User: The target is a bacterial stress-response A/B barrel domain-containing protein: MIKMIITLNRRKGMTHEEFTDYQRNVHRPLLMSIPEAKQYIRRFVVSYPVPAPRYPEPAYDSVVEAWFDSMADLEALFFSENFLKIVDPDHENFIDLSTFGRIICEEDVVIDGE
The starting antibody Fv is: VH: QVQLVQSGAEVKKPGASVKVSCKASGYKFKYFYINWMRQAPGQGLEWMGWIDFDDGETTYADKFQGRVTFTLDTSISTAYMELSRLRSDDTAVYYCARMPRSLIINAGLDIWGQGTLVTVSS VL: DVVMTQSPLSLPVTLGQPASISCRSSQSLLDKYGNDALHWYLQKPGQSPQLLIYEVSIRKSGVPDRFSGSGSGTDFTLKISRVEAEDVGVYYCMQNLNGLITFGQGTKLEIK

In silico complex, binder last:
């Protein structure tokens, strides 16, 4: 099981609310519209910062976590014709790509909640 | 299953041209750059340029500008490299390789063809 | 005109021992998206090159975890934690910053 963590900041000229509305209502449906997304993604979570007055301002507008059975499945999604045609170009519409972060990791589950 | 299959070995005389094909199997090339490299016997890899399979735009390495031409036949998912005015030092294995056209992941040259030996001799 | 310089050019290694290959670029490989445009390839004897590691440190699917990449900016390293017989071949670093590609000279790894 491989996990990709993606950190995102909004494109210049967007508010945080405009960014979250775009990701939720435009970009996420584009990703879910391609068959490779359901075929290869095991779990997909988007986290949005909440106000926390005693904490510094969030470094990101959102954090995406995506789980795959293997690196082969991750690559099968991201290098598919449908992803490259439909999903990948849309990133320029709402993301400041110069701040785009990616982490490929393995999880060490310390407490398994049910 | 993704493969790049190249045309067979060629023997040419100096001054001739050669055209090498690179055919995608298992997907279409659209949304990839097709890159061409060569490797002379016992030498390292040398980049010749690329073609954008989406719109046919080309970039040629300076060394090959004016002698190399990249073309496409999208109906059969095939890219071509033509090298003209061949010299004996053009004897090499010629490779095609794909590079995904991605904004978020730079995979480099992720899949390579098997290579095509071109021998230029008098 | 980005020049890629590998060291060493010849690397004899004892089976089961670690190996390390250095790659240095003439300019920063950091692209406008914040990624280092540096990749590693292995060309086994009689074969075409194969991608081992992309974007400095990401192992291509099917590549054993004994291969690792590191570095940033102009200095990059490929490491093999325990060399096996199947690791013999020529290793190339490659940059594709700004859509232009250059390769290092190659490092020939062989078992001594």
């Amino acid at each position: 099981m491989i996990k990709m963590i993606i950190t995102l900041n909004r494109r210049k000229g967007m508010t945080h609310e405009e960014f979250t509305d775009y990701q939720r209502n435009v970009h996420r449906p584009l990703l879910m519209s391609i068959p490779e997304a359901k075929q290869y993604i095991r779990r997909f979570v988007v986290s949005y910062p909440v106000p926390a007055p005693r904490y510094p301002e969030p470094a990101y507008d959102s954090v995406v976590e995506a789980w795959f059975d293997s690196m082969a499945d991750l690559e099968a999604l991201f290098f598919s014709e449908n992803f490259l045609k439909i999903v990948d170009p849309d990133h320029e519409n709402f993301i400041d790509l110069s701040t785009f972060g990616r982490i490929i990791c393995e999880e060490d589950v310390v407490i398994d909640g049910e | 299953q993704v493969q790049l299959v190249q045309s067979g070995a060629e023997v040419k005389k100096p001054g001739a041209s050669v055209k090498v094909s690179c055919k995608a199997s298992g997907y279409k090339f659209k949304y990839f750059y097709i890159n061409w490299m060569r490797q002379a016997p016992g030498q390292g890899l040398e980049w010749m340029g690329w073609i954008d399979f989406d719109d046919g735009e080309t970039t040629y390495a300076d060394k090959f500008q004016g002698r190399v031409t990249f073309t496409l036949d999208t109906s059969i998912s095939t890219a071509y490299m033509e090298l003209s005015r061949l010299r004996s030092d053009d004897t090499a294995v010629y490779y095609c390789a794909r590079m995904p056209r991605s904004l978020i992941i730079n995979a480099g040259l992720d899949i390579w063809g098997q290579g095509t030996l071109v021998t230029v001799s008098s | 005109d980005v020049v890629m310089t590998q060291s060493p050019l010849s690397l004899p290694v004892t089976l089961g021992q670690p190996a390390s290959i250095s790659c240095r670029s003439s300019q920063s490989l950091l692209d406008k998206y914040g990624n280092d445009a540096l990749h590693w390839y292995l060309q086994k004897p009689g074969q075409s090159p194969q991608l081992l590691i992309y974007e400095v440190s990401i192992r291509k699917s099917g590549v054993p975890d004994r291969f690792s990449g590191s570095g940033s900016g102009t200095d990059f390293t490929l490491k093999i934690s325990r060399v096996e017989a199947e690791d013999v071949g020529v290793y190339y670093c490659m940059q594709n910053l700004n859509g232009l590609i250059t390769f290092g000279q190659g490092t020939k790894l062989e078992i001594k």
Where do they meet?

Expert: At a mostly helical site. Heavy CDR3 covers target Phe78, Phe79 and Phe83, while the light chain meets target Glu75 and Arg102. Numbering is sequential along each chain, and residues not marked heavy or light are the target's. All structures and outcomes here are computed predictions, untested by experiment.

User: Call the running best the template. What does heavy K30Y with light K32N do? The lysines graze Glu81 and Ser98, respectively.

Expert: Predicted affinity holds about level, and the template stays. Heavy Tyr30 rests against Glu81 to no evident benefit, while light Asn32 remains peripheral.

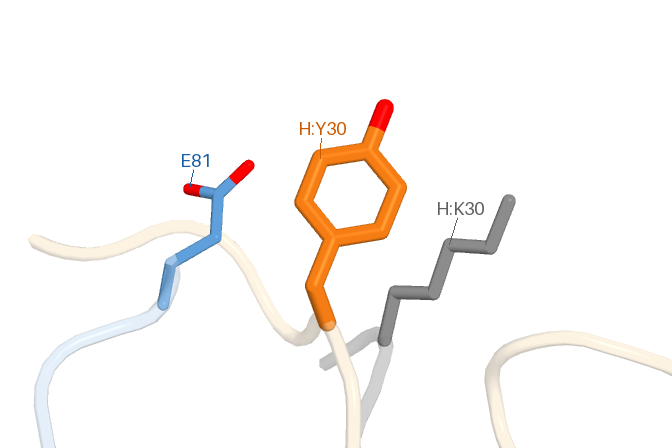
Heavy K30Y beside Glu81, with the old side chain gray, the new orange and the target blue. Each close-up shows one of several predicted models, with close polar atoms joined by dashes; the description keeps to bonds found in a majority of the models.

User: Next is heavy F32T/I104V with light Y33F. Heavy Phe32 touches Leu84, heavy Ile104 nestles among Phe78, Phe83, His91 and Phe100, and light Tyr33 meets Leu97.

Expert: The modelled interaction gets much weaker. Heavy Val104 keeps a backbone hydrogen bond to Arg102 but loses His91, heavy Thr32 leaves Leu84, and light Phe33 retains Leu97. Reduced hydrophobic contact is a plausible cause, though no swap is isolated.

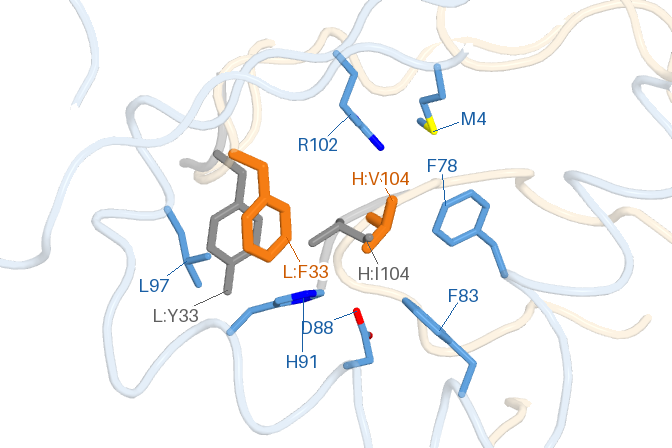
Heavy I104V and light Y33F, with Phe78, Phe83, His91 and Leu97.

User: What about light E55Y, where the glutamate forms a salt bridge with Arg102?

Expert: Predicted affinity falls steeply, and the antibody cannot be placed reliably. Tyrosine lacks the negative charge, suggesting that the bridge anchors the complex.

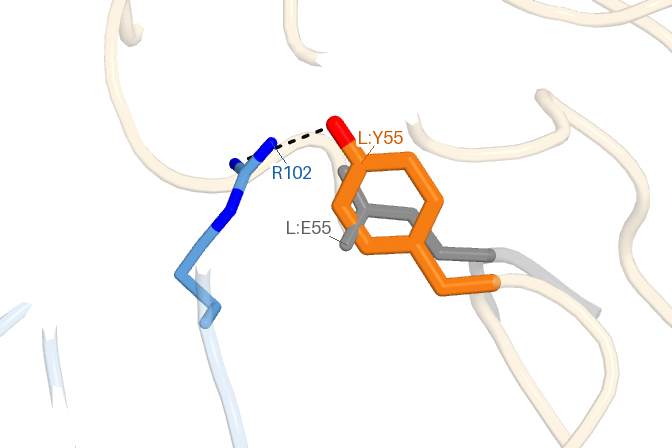
Light E55Y with Arg102.

User: And heavy F32A with light S61R? The phenylalanine contacts Leu84; the serine lies against Met71 and Ala72 and hydrogen-bonds to Glu75 through backbone and side chain.

Expert: This is a far poorer predicted binder, with no trustworthy placement. Arginine may crowd the serine's niche, though losing the aromatic ring could also matter.

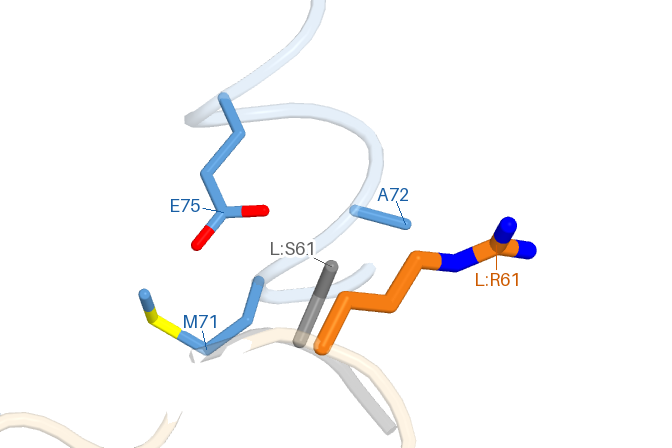
Light S61R with Met71, Ala72 and Glu75.

User: Light Y54H replaces a framework tyrosine that hydrogen-bonds to Glu75. What follows?

Expert: A much weaker modelled interaction. Histidine makes no lasting contact, and the antibody shifts, losing heavy-chain contacts with Leu84, His91 and Glu92. The shorter side chain probably cannot reach Glu75.

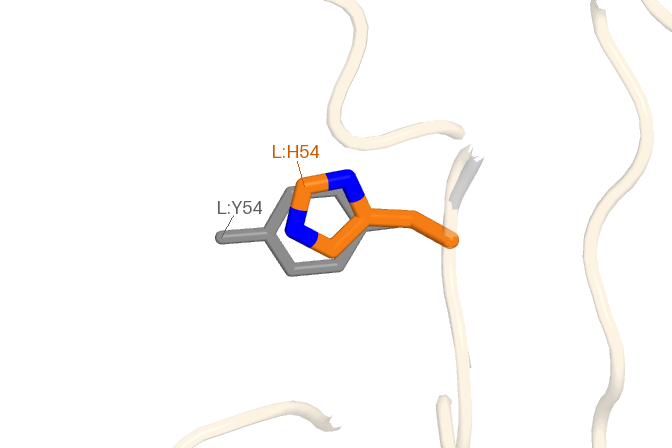
Light Y54H, with the old binder overlaid on the new pose.

User: How about heavy F32M/P100W/D110Y? The phenylalanine touches Leu84, the proline sits on Phe79, and the aspartate skims Phe79.

Expert: Predicted affinity is essentially unchanged, so the template stays. Heavy Trp100 spreads across Phe78 through Glu81 and Leu84, and heavy Tyr110 meets Phe79. However, heavy Met32 disengages and heavy Leu103 loses packing against Asp88 and Glu92, so gains and losses may cancel.

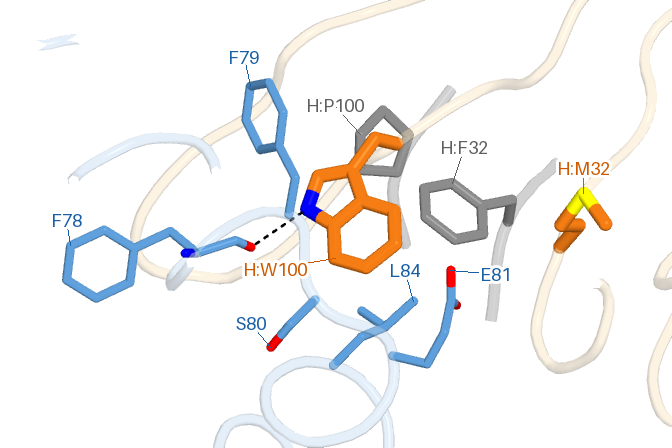
Heavy F32M/P100W with Phe78, Phe79, Glu81 and Leu84.

User: The next step is heavy I105F. The isoleucine leans on Phe78 and Phe79.

Expert: Predicted affinity rises, and this becomes the template. Heavy Phe105 keeps both neighbours and adds Met4 and Arg102. The larger ring likely fills this aromatic patch more completely, reaching the target's strands.

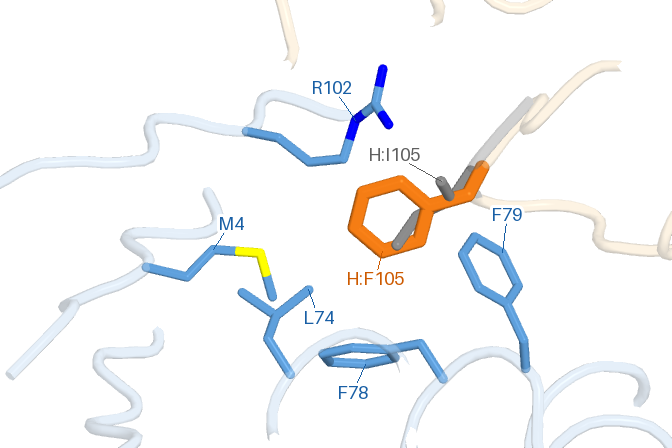
Heavy I105F with Met4, Phe78, Phe79 and Arg102.

User: Then heavy Y31W with light G34T/S61H? The tyrosine contacts Glu81, Leu84 and Lys85, the glycine brushes Ser98, and the serine holds Met71, Ala72 and Glu75.

Expert: That gives a poorer predicted binder. Heavy Trp31 gains no partners, and light Thr34 has no stable contact. Light His61 loses Met71 and the side-chain bond to Glu75, while light Asn35 loses its bond to Arg102. Those losses may explain the decline.

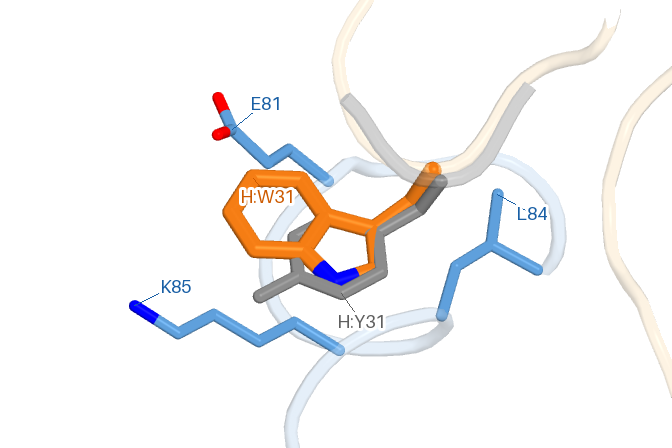
Heavy Y31W with Glu81, Leu84 and Lys85.

User: Consider heavy S102N with light Y54F. The serine grazes Leu84 and Asp88; the tyrosine bonds to Glu75 and touches Phe79.

Expert: Predicted affinity falls sharply. Heavy Asn102 gains a hydrogen bond to the Phe78 backbone, but light Phe54 trades both partners for Met71. Together with the histidine result, this suggests that the tyrosine's hydroxyl matters, although the heavy swap may contribute.

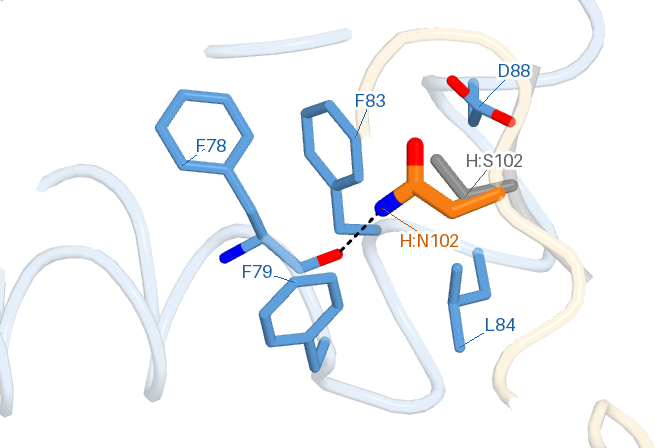
Heavy S102N with Phe78, Phe79, Leu84 and Asp88.

User: What of heavy K28T/Y31A? The lysine hardly reaches Glu81, while the tyrosine lies across Glu81, Leu84 and Lys85.

Expert: The modelled interaction gets stronger, and both swaps join the template. Heavy Thr28 hydrogen-bonds to Glu81, heavy Ala31 keeps Leu84 and Lys85, and heavy Lys30 now meets Lys85. Smaller side chains may let the loop settle better, but neither swap is tested alone.

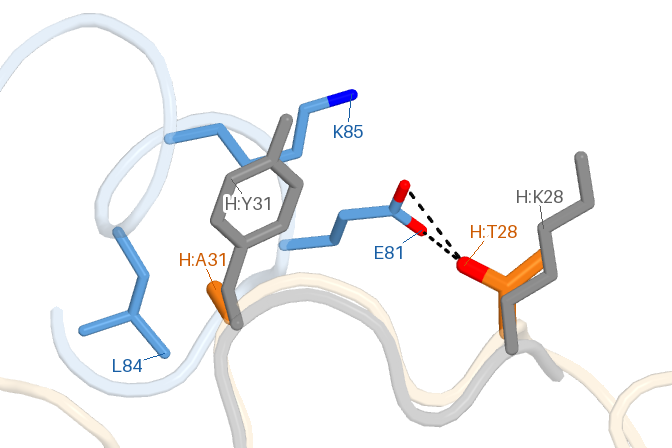
Heavy K28T/Y31A with Glu81, Leu84 and Lys85.

User: Now heavy R101K/A107P with light N35R. The arginine skims Leu84 and Asp88, the alanine contacts Phe79, and the asparagine now only brushes Arg102.

Expert: It is a better predicted binder and the new template. Heavy Lys101 stays marginal, heavy Pro107 keeps Phe79, and light Lys60 gains packing against Glu75. Light Arg35 sits near Arg102, normally a repulsive pairing, so the contacts do not readily explain the gain. Proline might stiffen the loop.

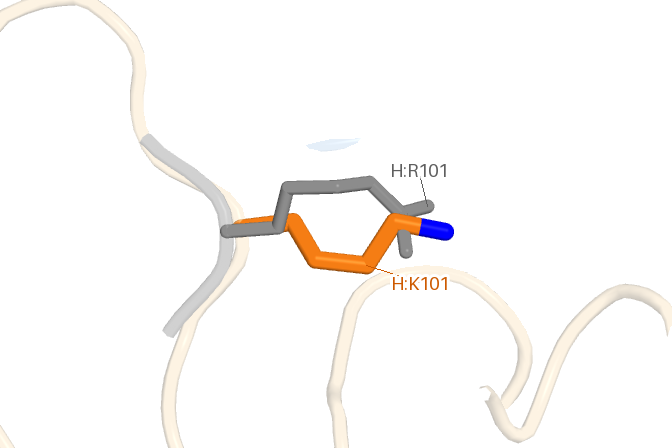
Close-up of heavy R101K.

User: And heavy K101F/S102E? Both old residues lie at the fringe of Leu84 and Asp88.

Expert: There is a large fall in predicted affinity. Heavy Phe101 finds no steady partner, and heavy Pro100 loses Phe79. Heavy Glu102 sits near Asp88, where the negative charges may repel.

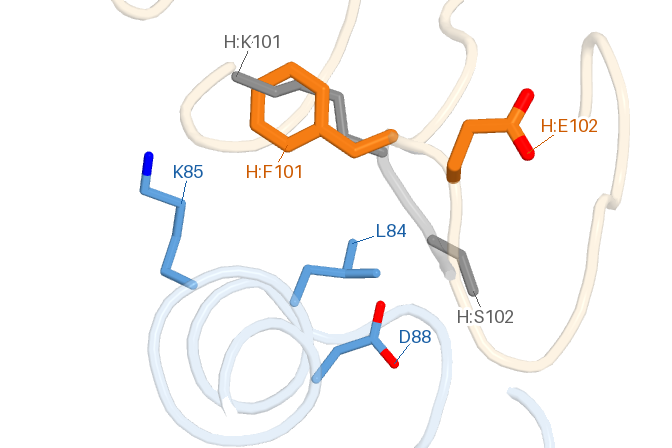
Heavy K101F/S102E with Leu84, Lys85 and Asp88.

User: How does heavy A31L with light Y54H fare? The alanine touches Leu84, and the tyrosine engages Glu75 and Phe79.

Expert: The modelled interaction becomes far weaker. Heavy Leu31 adds Lys85, but light His54 again disengages. The histidine is the likelier cause, given its earlier effect alone.

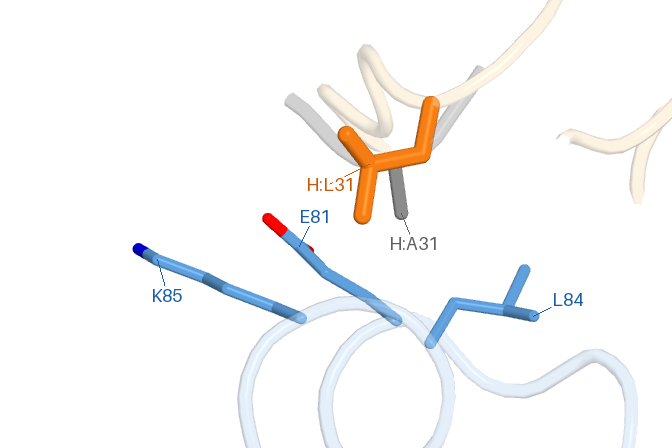
Heavy A31L with Glu81, Leu84 and Lys85.

User: What about heavy F29I with light S61I? The phenylalanine grazes Glu81; the serine contacts Met71 and Ala72 and bonds twice to Glu75.

Expert: The result is a much poorer predicted binder. Heavy Ile29 stays peripheral. Light Ile61 keeps Met71 and Ala72 but loses both hydrogen bonds, and light Tyr54 and light Lys60 stop packing against Glu75. Disrupting that polar cluster is probably responsible.

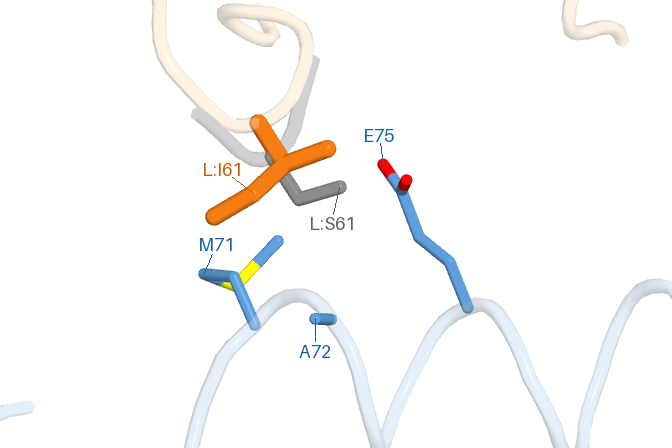
Light S61I with Met71, Ala72 and Glu75.

User: Which design is best overall?

Expert: The template carrying heavy K28T/Y31A/R101K/I105F/A107P and light N35R, a far better predicted binder than the start, with a confidently modelled interface: VH: QVQLVQSGAEVKKPGASVKVSCKASGYTFKAFYINWMRQAPGQGLEWMGWIDFDDGETTYADKFQGRVTFTLDTSISTAYMELSRLRSDDTAVYYCARMPKSLIFNPGLDIWGQGTLVTVSS VL: DVVMTQSPLSLPVTLGQPASISCRSSQSLLDKYGRDALHWYLQKPGQSPQLLIYEVSIRKSGVPDRFSGSGSGTDFTLKISRVEAEDVGVYYCMQNLNGLITFGQGTKLEIK

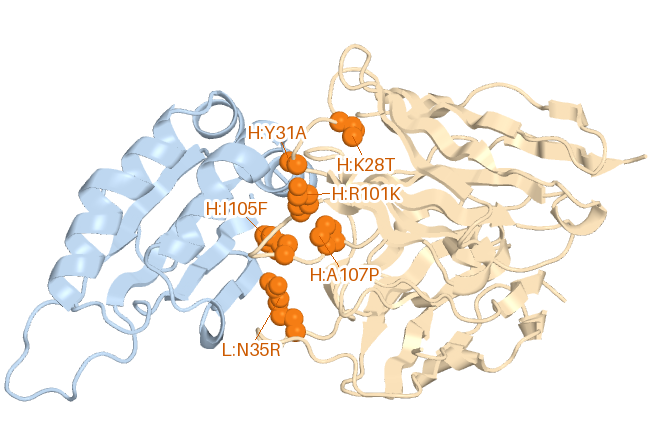
The final complex, with the target pale blue, the binder pale orange and changed side chains as orange spheres.

User: So what does this target want?

Expert: The predictions favor a hydrophobic centre flanked by polar anchors. Heavy Leu103, Ile104 and Phe105 form that centre, with the ring at heavy 105 the only gain traced to a single swap. On the light chain, they favor an acid at 55 for Arg102, and tyrosine at 54, lysine at 60 and a small serine at 61 around Glu75. Compact residues at heavy 28 and 31 and proline at heavy 107 are supported only in combinations.

The predictions disfavor removing the hydroxyls around Glu75 or the charge facing Arg102 and, less certainly, shrinking heavy Ile104 or placing an acid near Asp88. Extra contacts elsewhere do not appear to compensate for a lost anchor.